Q: What is the target, and where does the binder sit?

A: It is a putative Se/S carrier protein-like domain-containing protein from Eubacteriales, possibly just one domain of it. The binder, a nanobody, sits on a surface of strands, flanking helices and loops. All structures and binding effects here are computed, and none is measured by experiment.

Q: Here are the sequences, numbered sequentially along each chain, without an antibody numbering scheme.

Target: MKNYYILFANYTEGLLLHDLLKANGHKARISPTPRTIQGSVPCGMSLLVKEEDIEGVKACIEENKAVYHDIVETECLIKSDRNKFC

Starting nanobody: QVQLVESGGGLVQAGGSLRLSCAASGYTDSINEMGWFRQAPGKEREGVAAMILFINYPLYADSVKGRFTISRDKGKNTVYLQMDSLKPEDTATYYCAALLDFNYDFEYDQWGQGTQVTVSS

Predicted starting complex, target first:
Amino acid sequence: MKNYYILFANYTEGLLLHDLLKANGHKARISPTPRTIQGSVPCGMSLLVKEEDIEGVKACIEENKAVYHDIVETECLIKSDRNKFC
Amino acid sequence: QVQLVESGGGLVQAGGSLRLSCAASGYTDSINEMGWFRQAPGKEREGVAAMILFINYPLYADSVKGRFTISRDKGKNTVYLQMDSLKPEDTATYYCAALLDFNYDFEYDQWGQGTQVTVSS
């Protein structure tokens, strides 16, 4: 099972996308970005999206031309410091 | 473990105001969100307002926008719900809840015992 983190240059972009997704019935959680995937992105806020929801989320982003920096796929681990379950 | 204690409920006339408080104690470093849910008899529990703690950002249900304000104490894990322009349909048991950053399934997993809010006509 895979999780997806949508990354942003700033949290204004993240909050705008979160509101858009909520308004269109898509599930995404505002989450601190795991350090292992943040890289050089200055904003530590991300949207966490389950594998089953990511295609609908991507379609909504494209349709509305929403702004984001990157979408990073992660494998669900049995246990991690930030997420015990997927 | 996290313990949540609500206070501030009561009886108020329509158009009045109440302020609810929720203090979190224990293992509070793991809390990602704190929020308020409510449940009236015979109805499903519904979200009211939440605070995303690490960015200090409020979220509201459409039914309470403009009337309710969630806030927090700086430096404490205490959130408040200021409820203004109260209506009889706001009558419910109000629960404080917390979402821990280790919980992926989008469900709040720490709950207070609830405080009753009754709004009379």

What touches what?

A: In the binder's CDR2 loop, I52, F54, I55 and Y57 cover the target's Y11, L15, I30, S31, P32 and M45. In CDR3, L99, N103, Y104 and F106 meet the target's A28, R29 and L48. This design is the first reference, the best so far, against which a variant is judged.

Q: What does the binder swap F106G do?

A: Predicted binding is about unchanged, so the reference stays. The ring lay against the target's A28, R29 and L48. Glycine gives that up, but the pose shifts and its backbone hydrogen-bonds to R29, which may compensate.

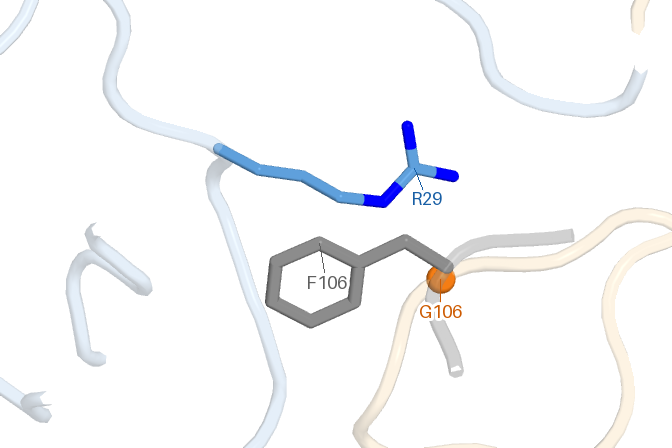
F106G near target R29, with the old binder laid onto the new pose; close-ups show old side chains in gray, new ones in orange and target residues in blue. In every panel, a dashed line is a polar contact in that particular model; some don't hold up in repeat predictions, and the text doesn't count them.

Q: And F106G together with Y57F?

A: The calculation disfavors the pair. Binder Y57 rested on target L15, but this variant has no reliable pose from which to read contacts. Since F106G alone was neutral, losing the hydroxyl at 57 probably matters, at least alongside that glycine.

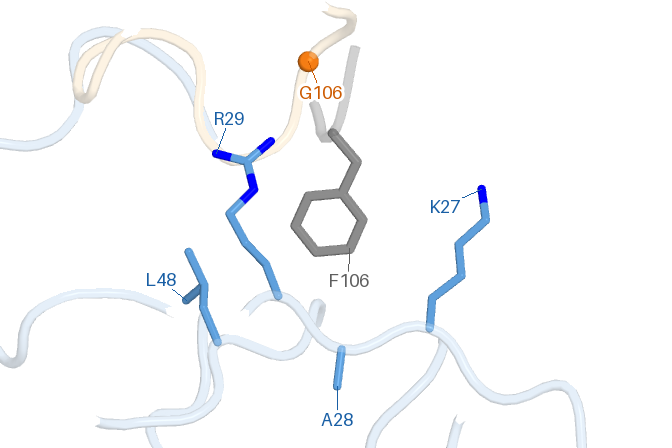
F106G near target K27, A28, R29 and L48, with the variant laid onto the earlier design's pose.

Q: What about Y57H with D101L?

A: This is predicted to boost binding, and it becomes the reference. Histidine keeps the contact with target L15, using a smaller ring that is still polar. Binder D101 had no steady partner, whereas leucine leans on the target's nonpolar P32 and makes a backbone hydrogen bond to R29. The pose shifts, and binder F102 reaches target F85. Neither swap can be credited alone.

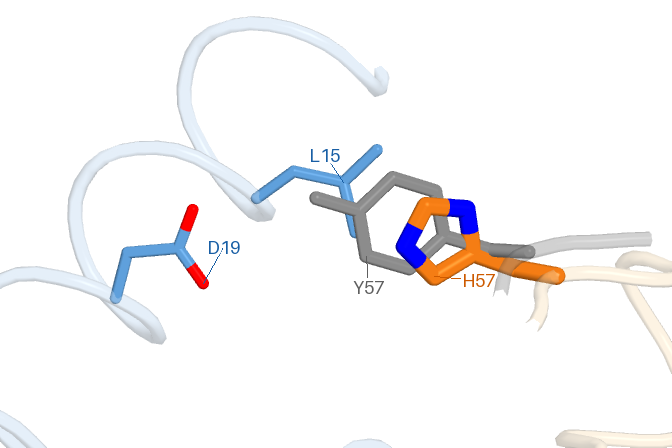
Y57H beside target L15 and D19.

Q: How does F106Y fare?

A: It is strongly favored by the calculation and joins Y57H and D101L in the reference. In the shifted pose, the phenylalanine lay against the target's K27, A28, R29, L48 and K50. Tyrosine keeps most of that, trades L48 for V49 and D53, and hydrogen-bonds to D53 and the backbone of K50. Next door, binder D105 gains a salt bridge with K50 and a backbone hydrogen bond to R29. The only added group is a hydroxyl, which likely anchors the ring at the polar edge of this patch.

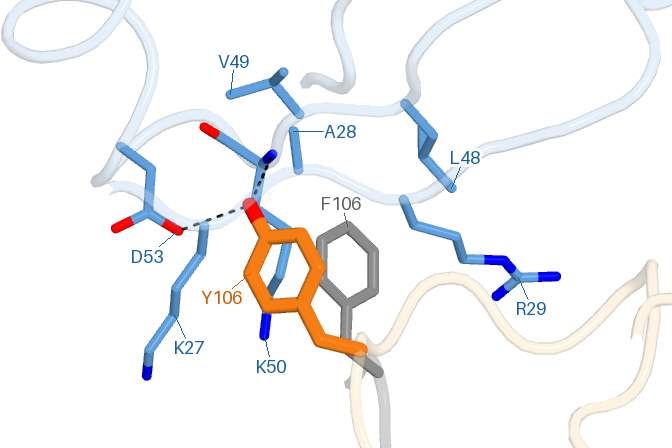
F106Y among target K27, A28, R29, L48, V49, K50 and D53.

Q: What happens with F102V?

A: Predicted binding stays about level, and the swap is not kept. The binder's ring rested on target F85, while valine only grazes F85 and C86. That aromatic contact appears to be worth little.

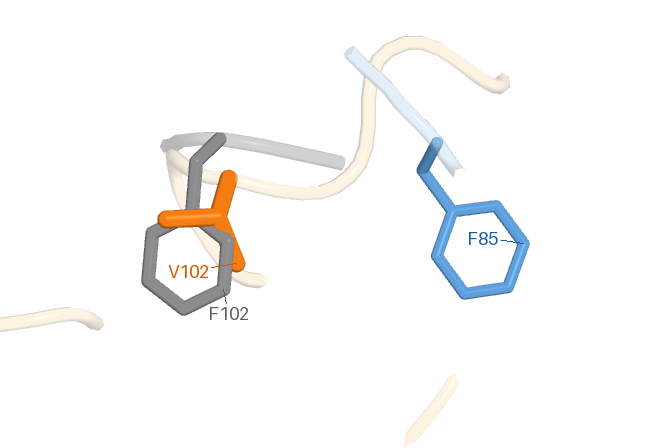
F102V beside target F85.

Q: And N103D?

A: It is predicted to diminish binding. Aspartate keeps the asparagine's backbone hydrogen bond to target R29 and adds a salt bridge with target K79, so the contacts do not explain the loss. An extra charge pair is not automatically a gain.

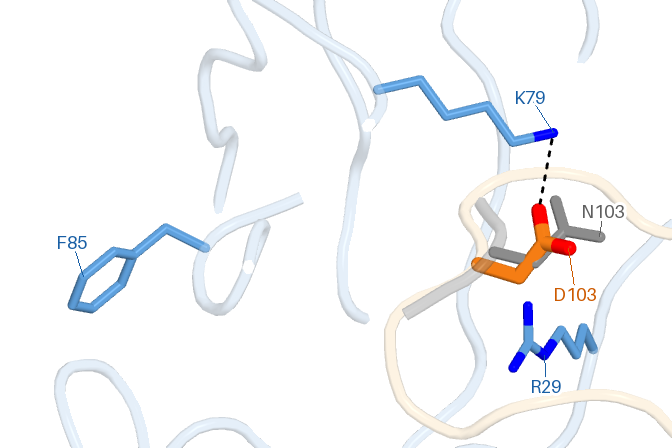
N103D with target R29, K79 and F85.

Q: What comes of L99F with F102S?

A: The calculation disfavors them. Phenylalanine at 99 lies on target R29 as leucine did, while serine at 102 leaves target F85 and only brushes K84. Binder N32, in CDR1, picks up target P32 but loses its hydrogen bond to the backbone of I30. Binder L100 loses its backbone bond to R29, and Y106 stops resting on that arginine. Since 102 tolerated valine, the bulkier 99 may be the disturbance, though serine is not cleared.

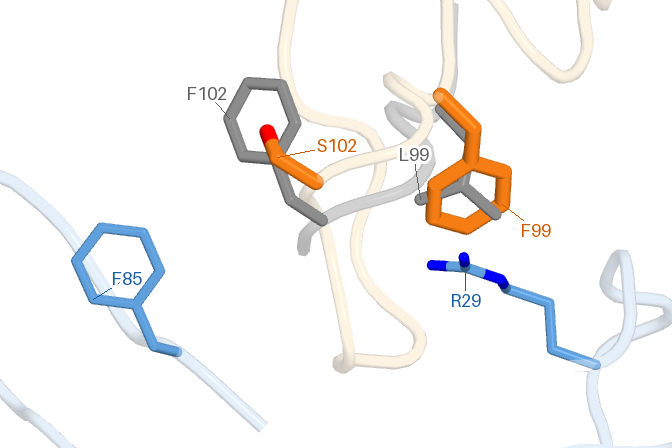
F102S and L99F with target R29 and F85.

Q: How about L101V with Y106Q?

A: Binding is predicted to diminish. Valine still touches target P32 but lacks the leucine's backbone bond to R29. Glutamine touches target L48 and K50 and bonds to R29 through its backbone, without the tyrosine's hydrogen bonds to K50 and D53. Binder L100 and D105 lose their bonds to R29, and the D105 salt bridge goes. New contacts from binder F102 to target P32, T33 and P34 apparently do not make up for this.

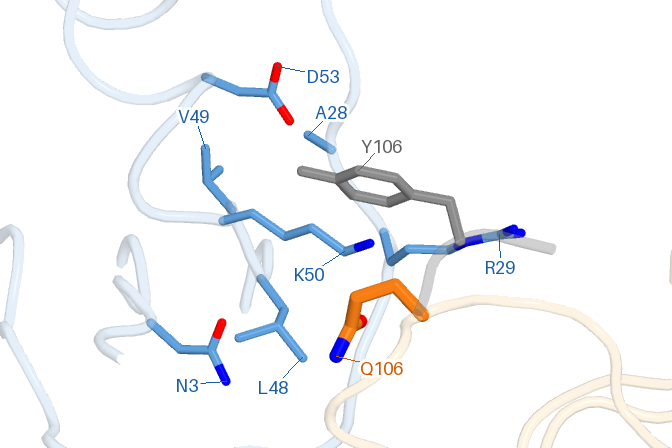
Y106Q among target N3, A28, R29, L48, V49, K50 and D53.

Q: What do I52V and L99Q do together?

A: They are favored by the calculation, and both enter the reference. Valine stays on target I30 with one carbon fewer. Glutamine stays on target R29, offering a polar end that may suit an arginine neighbor. Binder Y60, in the framework, gains a backbone hydrogen bond to target K22, and D105 settles against K50, while N103 loses its backbone bond to R29. The gain may come from subtle reseating, and it cannot be divided between the swaps.

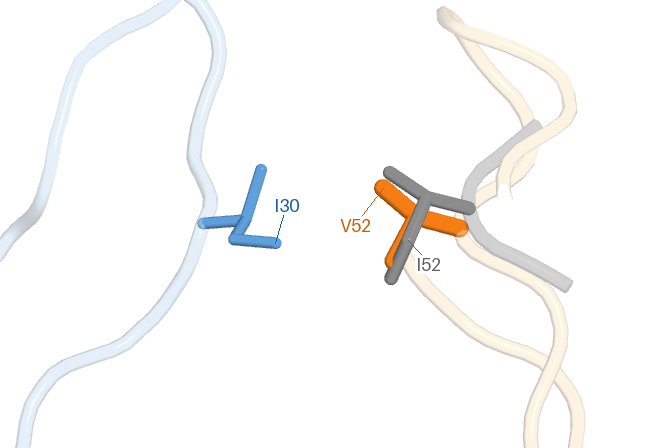
I52V beside target I30.

Q: What if L101D and Y106F restore those two starting residues?

A: That is predicted to diminish binding greatly. Aspartate keeps the backbone bond to target R29 but leaves P32. Phenylalanine still lies on the target's A28, R29 and K50 and touches L48, yet has no hydroxyl for D53 or the K50 backbone. Binder D105 loses its R29 bond and its close fit against K50, and Y104 leaves target K84. This agrees with the earlier effect of F106Y alone, although 101 may contribute.

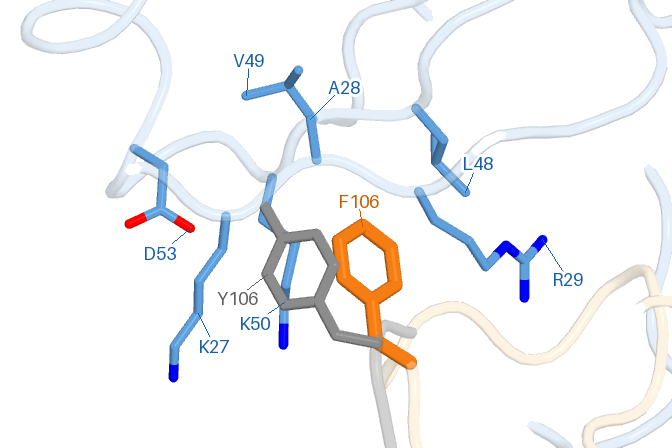
Y106F among target K27, A28, R29, L48, V49, K50 and D53.

Q: And N32Q with F102D?

A: The calculation strongly disfavors this variant. Glutamine keeps the hydrogen bond to the backbone of target I30 and adds one to R29. Position 102 stays marginal, skimming target N83 and F85 instead of D81 and K84. Binder Q99 and N103 gain bonds to R29, but L101 loses its own, while D105 eases off target K50 and Y106 off V49. CDR3 seems to be rearranged, though the contacts do not show which swap is responsible.

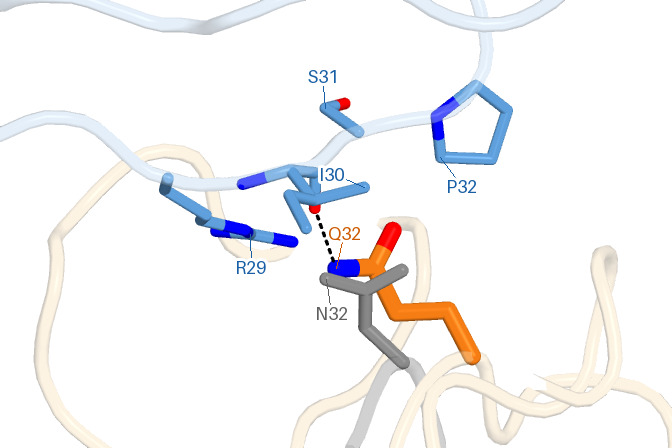
N32Q with target R29, I30, S31 and P32.

Q: What does Y106N do by itself?

A: A large drop in binding is predicted. The tyrosine's broad contact and both hydrogen bonds vanish, and asparagine finds no steady partner. Binder D105 also loses its hold on target R29 and K50, salt bridge included. Binder Q99 gains a bond to R29 and Y104 reaches target L48, evidently too little in return. Polarity alone seems insufficient at 106 without the ring's reach and surface.

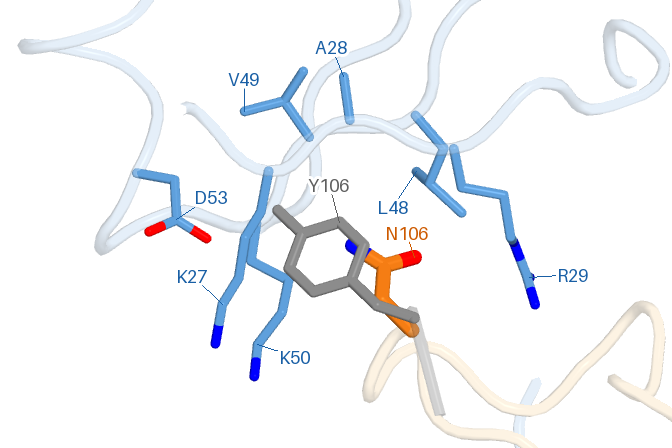
Y106N with target K27, A28, R29, L48, V49, K50 and D53.

Q: How do V52L and Q110Y fare?

A: They are heavily disfavored by the calculation. Leucine still meets target I30, while position 110 goes from grazing target R82 to no steady contact. Binder L59 leaves target H18, Y60 loses its bond to K22, and D105 eases off K50, although N103 gains a backbone bond to R29 and Y104 touches L48. Leucine's different branching may push CDR2 away from the target's helix, but that swap is not isolated.

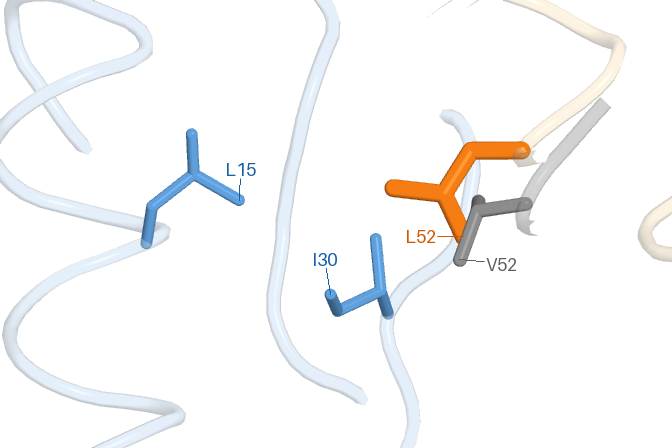
V52L with target L15 and I30.

Q: What about D105G with Y106G?

A: The pair is predicted to diminish binding sharply. The salt bridge to target K50, the D105 backbone bond to R29 and the tyrosine's whole network disappear, leaving glycines that scarcely reach K50 and R29. Binder N103 regains its backbone bond to R29. Glycine at 106 was neutral earlier, but there it replaced a phenylalanine that lacked this network.

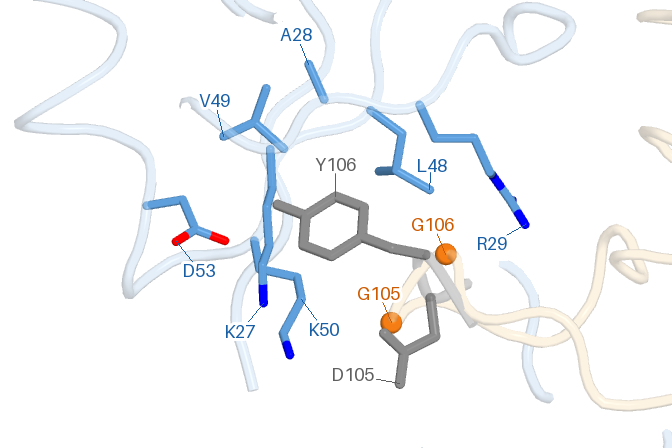
Y106G and D105G with target K27, A28, R29, L48, V49, K50 and D53.

Q: And F102G with Y106D?

A: Again the calculation is strongly against the variant. Position 102 trades faint contact with target D81 and K84 for faint contact with R29. Aspartate at 106 hardly touches target R29 and K50 despite their opposite charge, probably being too short to stand in for tyrosine. Binder L101 loses its backbone bond to R29, and D105 no longer lies against K50.

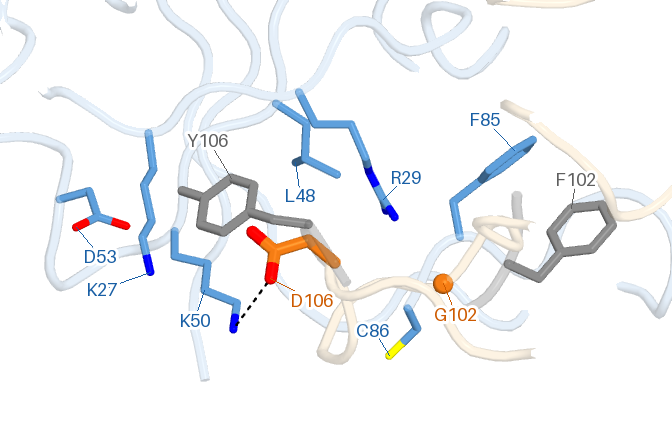
Y106D and F102G with target K27, R29, L48, K50, D53, F85 and C86.

Q: What happens with Y104E and Y106R?

A: They are predicted to diminish binding by a wide margin. Binder Y104 lay on target K84 and C86, and glutamate touches C76 and C86 instead. Arginine reaches the target's R29, L48, V49 and K50, but lacks the tyrosine's hydrogen bonds and brings positive charge near K50, likely causing repulsion. Backbone bonds to R29 are lost from binder L101 and D105, while Q99 and N103 gain bonds to it.

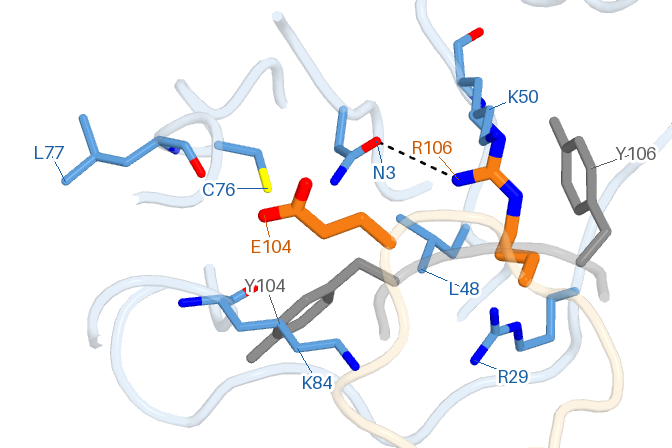
Y106R and Y104E with target N3, R29, L48, K50, C76, L77 and K84.

Q: What about F54I with L100F?

A: This pair is strongly disfavored by the calculation. Binder F54 spanned the target's I30, S31, P32 and M45, whereas isoleucine reaches only S31 and P32. Position 100 keeps its backbone bond to target R29, and Q99 gains a hydrogen bond there. Reduced hydrophobic coverage at 54 is the likelier cause, though L100F may share in it.

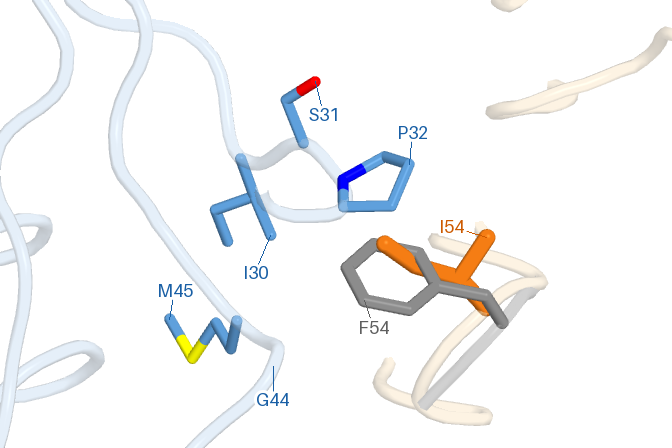
F54I with target I30, S31, P32, G44 and M45.

Q: Which design is best overall?

A: The reference carrying I52V, Y57H, L99Q, D101L and F106Y. It is predicted to bind far better than the start, and its interface is modelled with confidence.

Its sequence: QVQLVESGGGLVQAGGSLRLSCAASGYTDSINEMGWFRQAPGKEREGVAAMVLFINHPLYADSVKGRFTISRDKGKNTVYLQMDSLKPEDTATYYCAAQLLFNYDYEYDQWGQGTQVTVSS

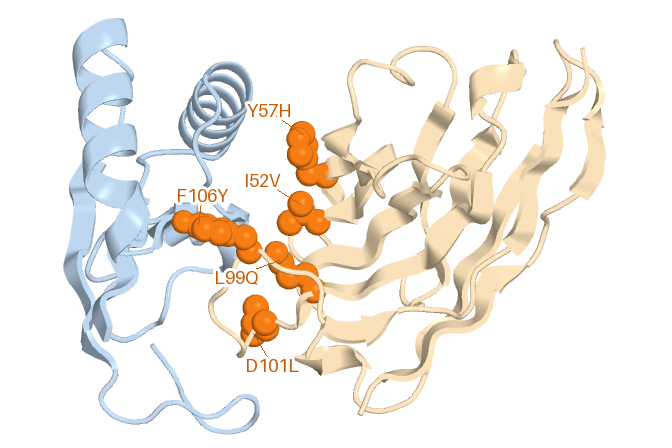
The whole final complex, with the target in pale blue, the binder in pale orange and side chains that differ from the start as orange spheres.

Q: So what does this target want from a binder?

A: The predictions most clearly favor tyrosine at binder position 106, with its ring across the target's K27, A28, R29 and V49 and hydrogen bonds to D53 and the K50 backbone. Beside it, an acidic 105 pairs with K50. Target R29 is the hub, bonded by the binder's backbone at 100, 101 and 105 and flanked by Q99, while binder N32 bonds to the backbone of I30.

On weaker evidence from paired swaps, the predictions favor leucine at 101 against target P32, an aromatic 54 over I30, P32 and M45, a compact hydrophobic 52 on I30, and a polar ring at 57 on L15. Position 102 tolerates valine. They discourage replacing Y106, adding an acid at 103 and, less certainly, putting leucine at 52 or phenylalanine at 99.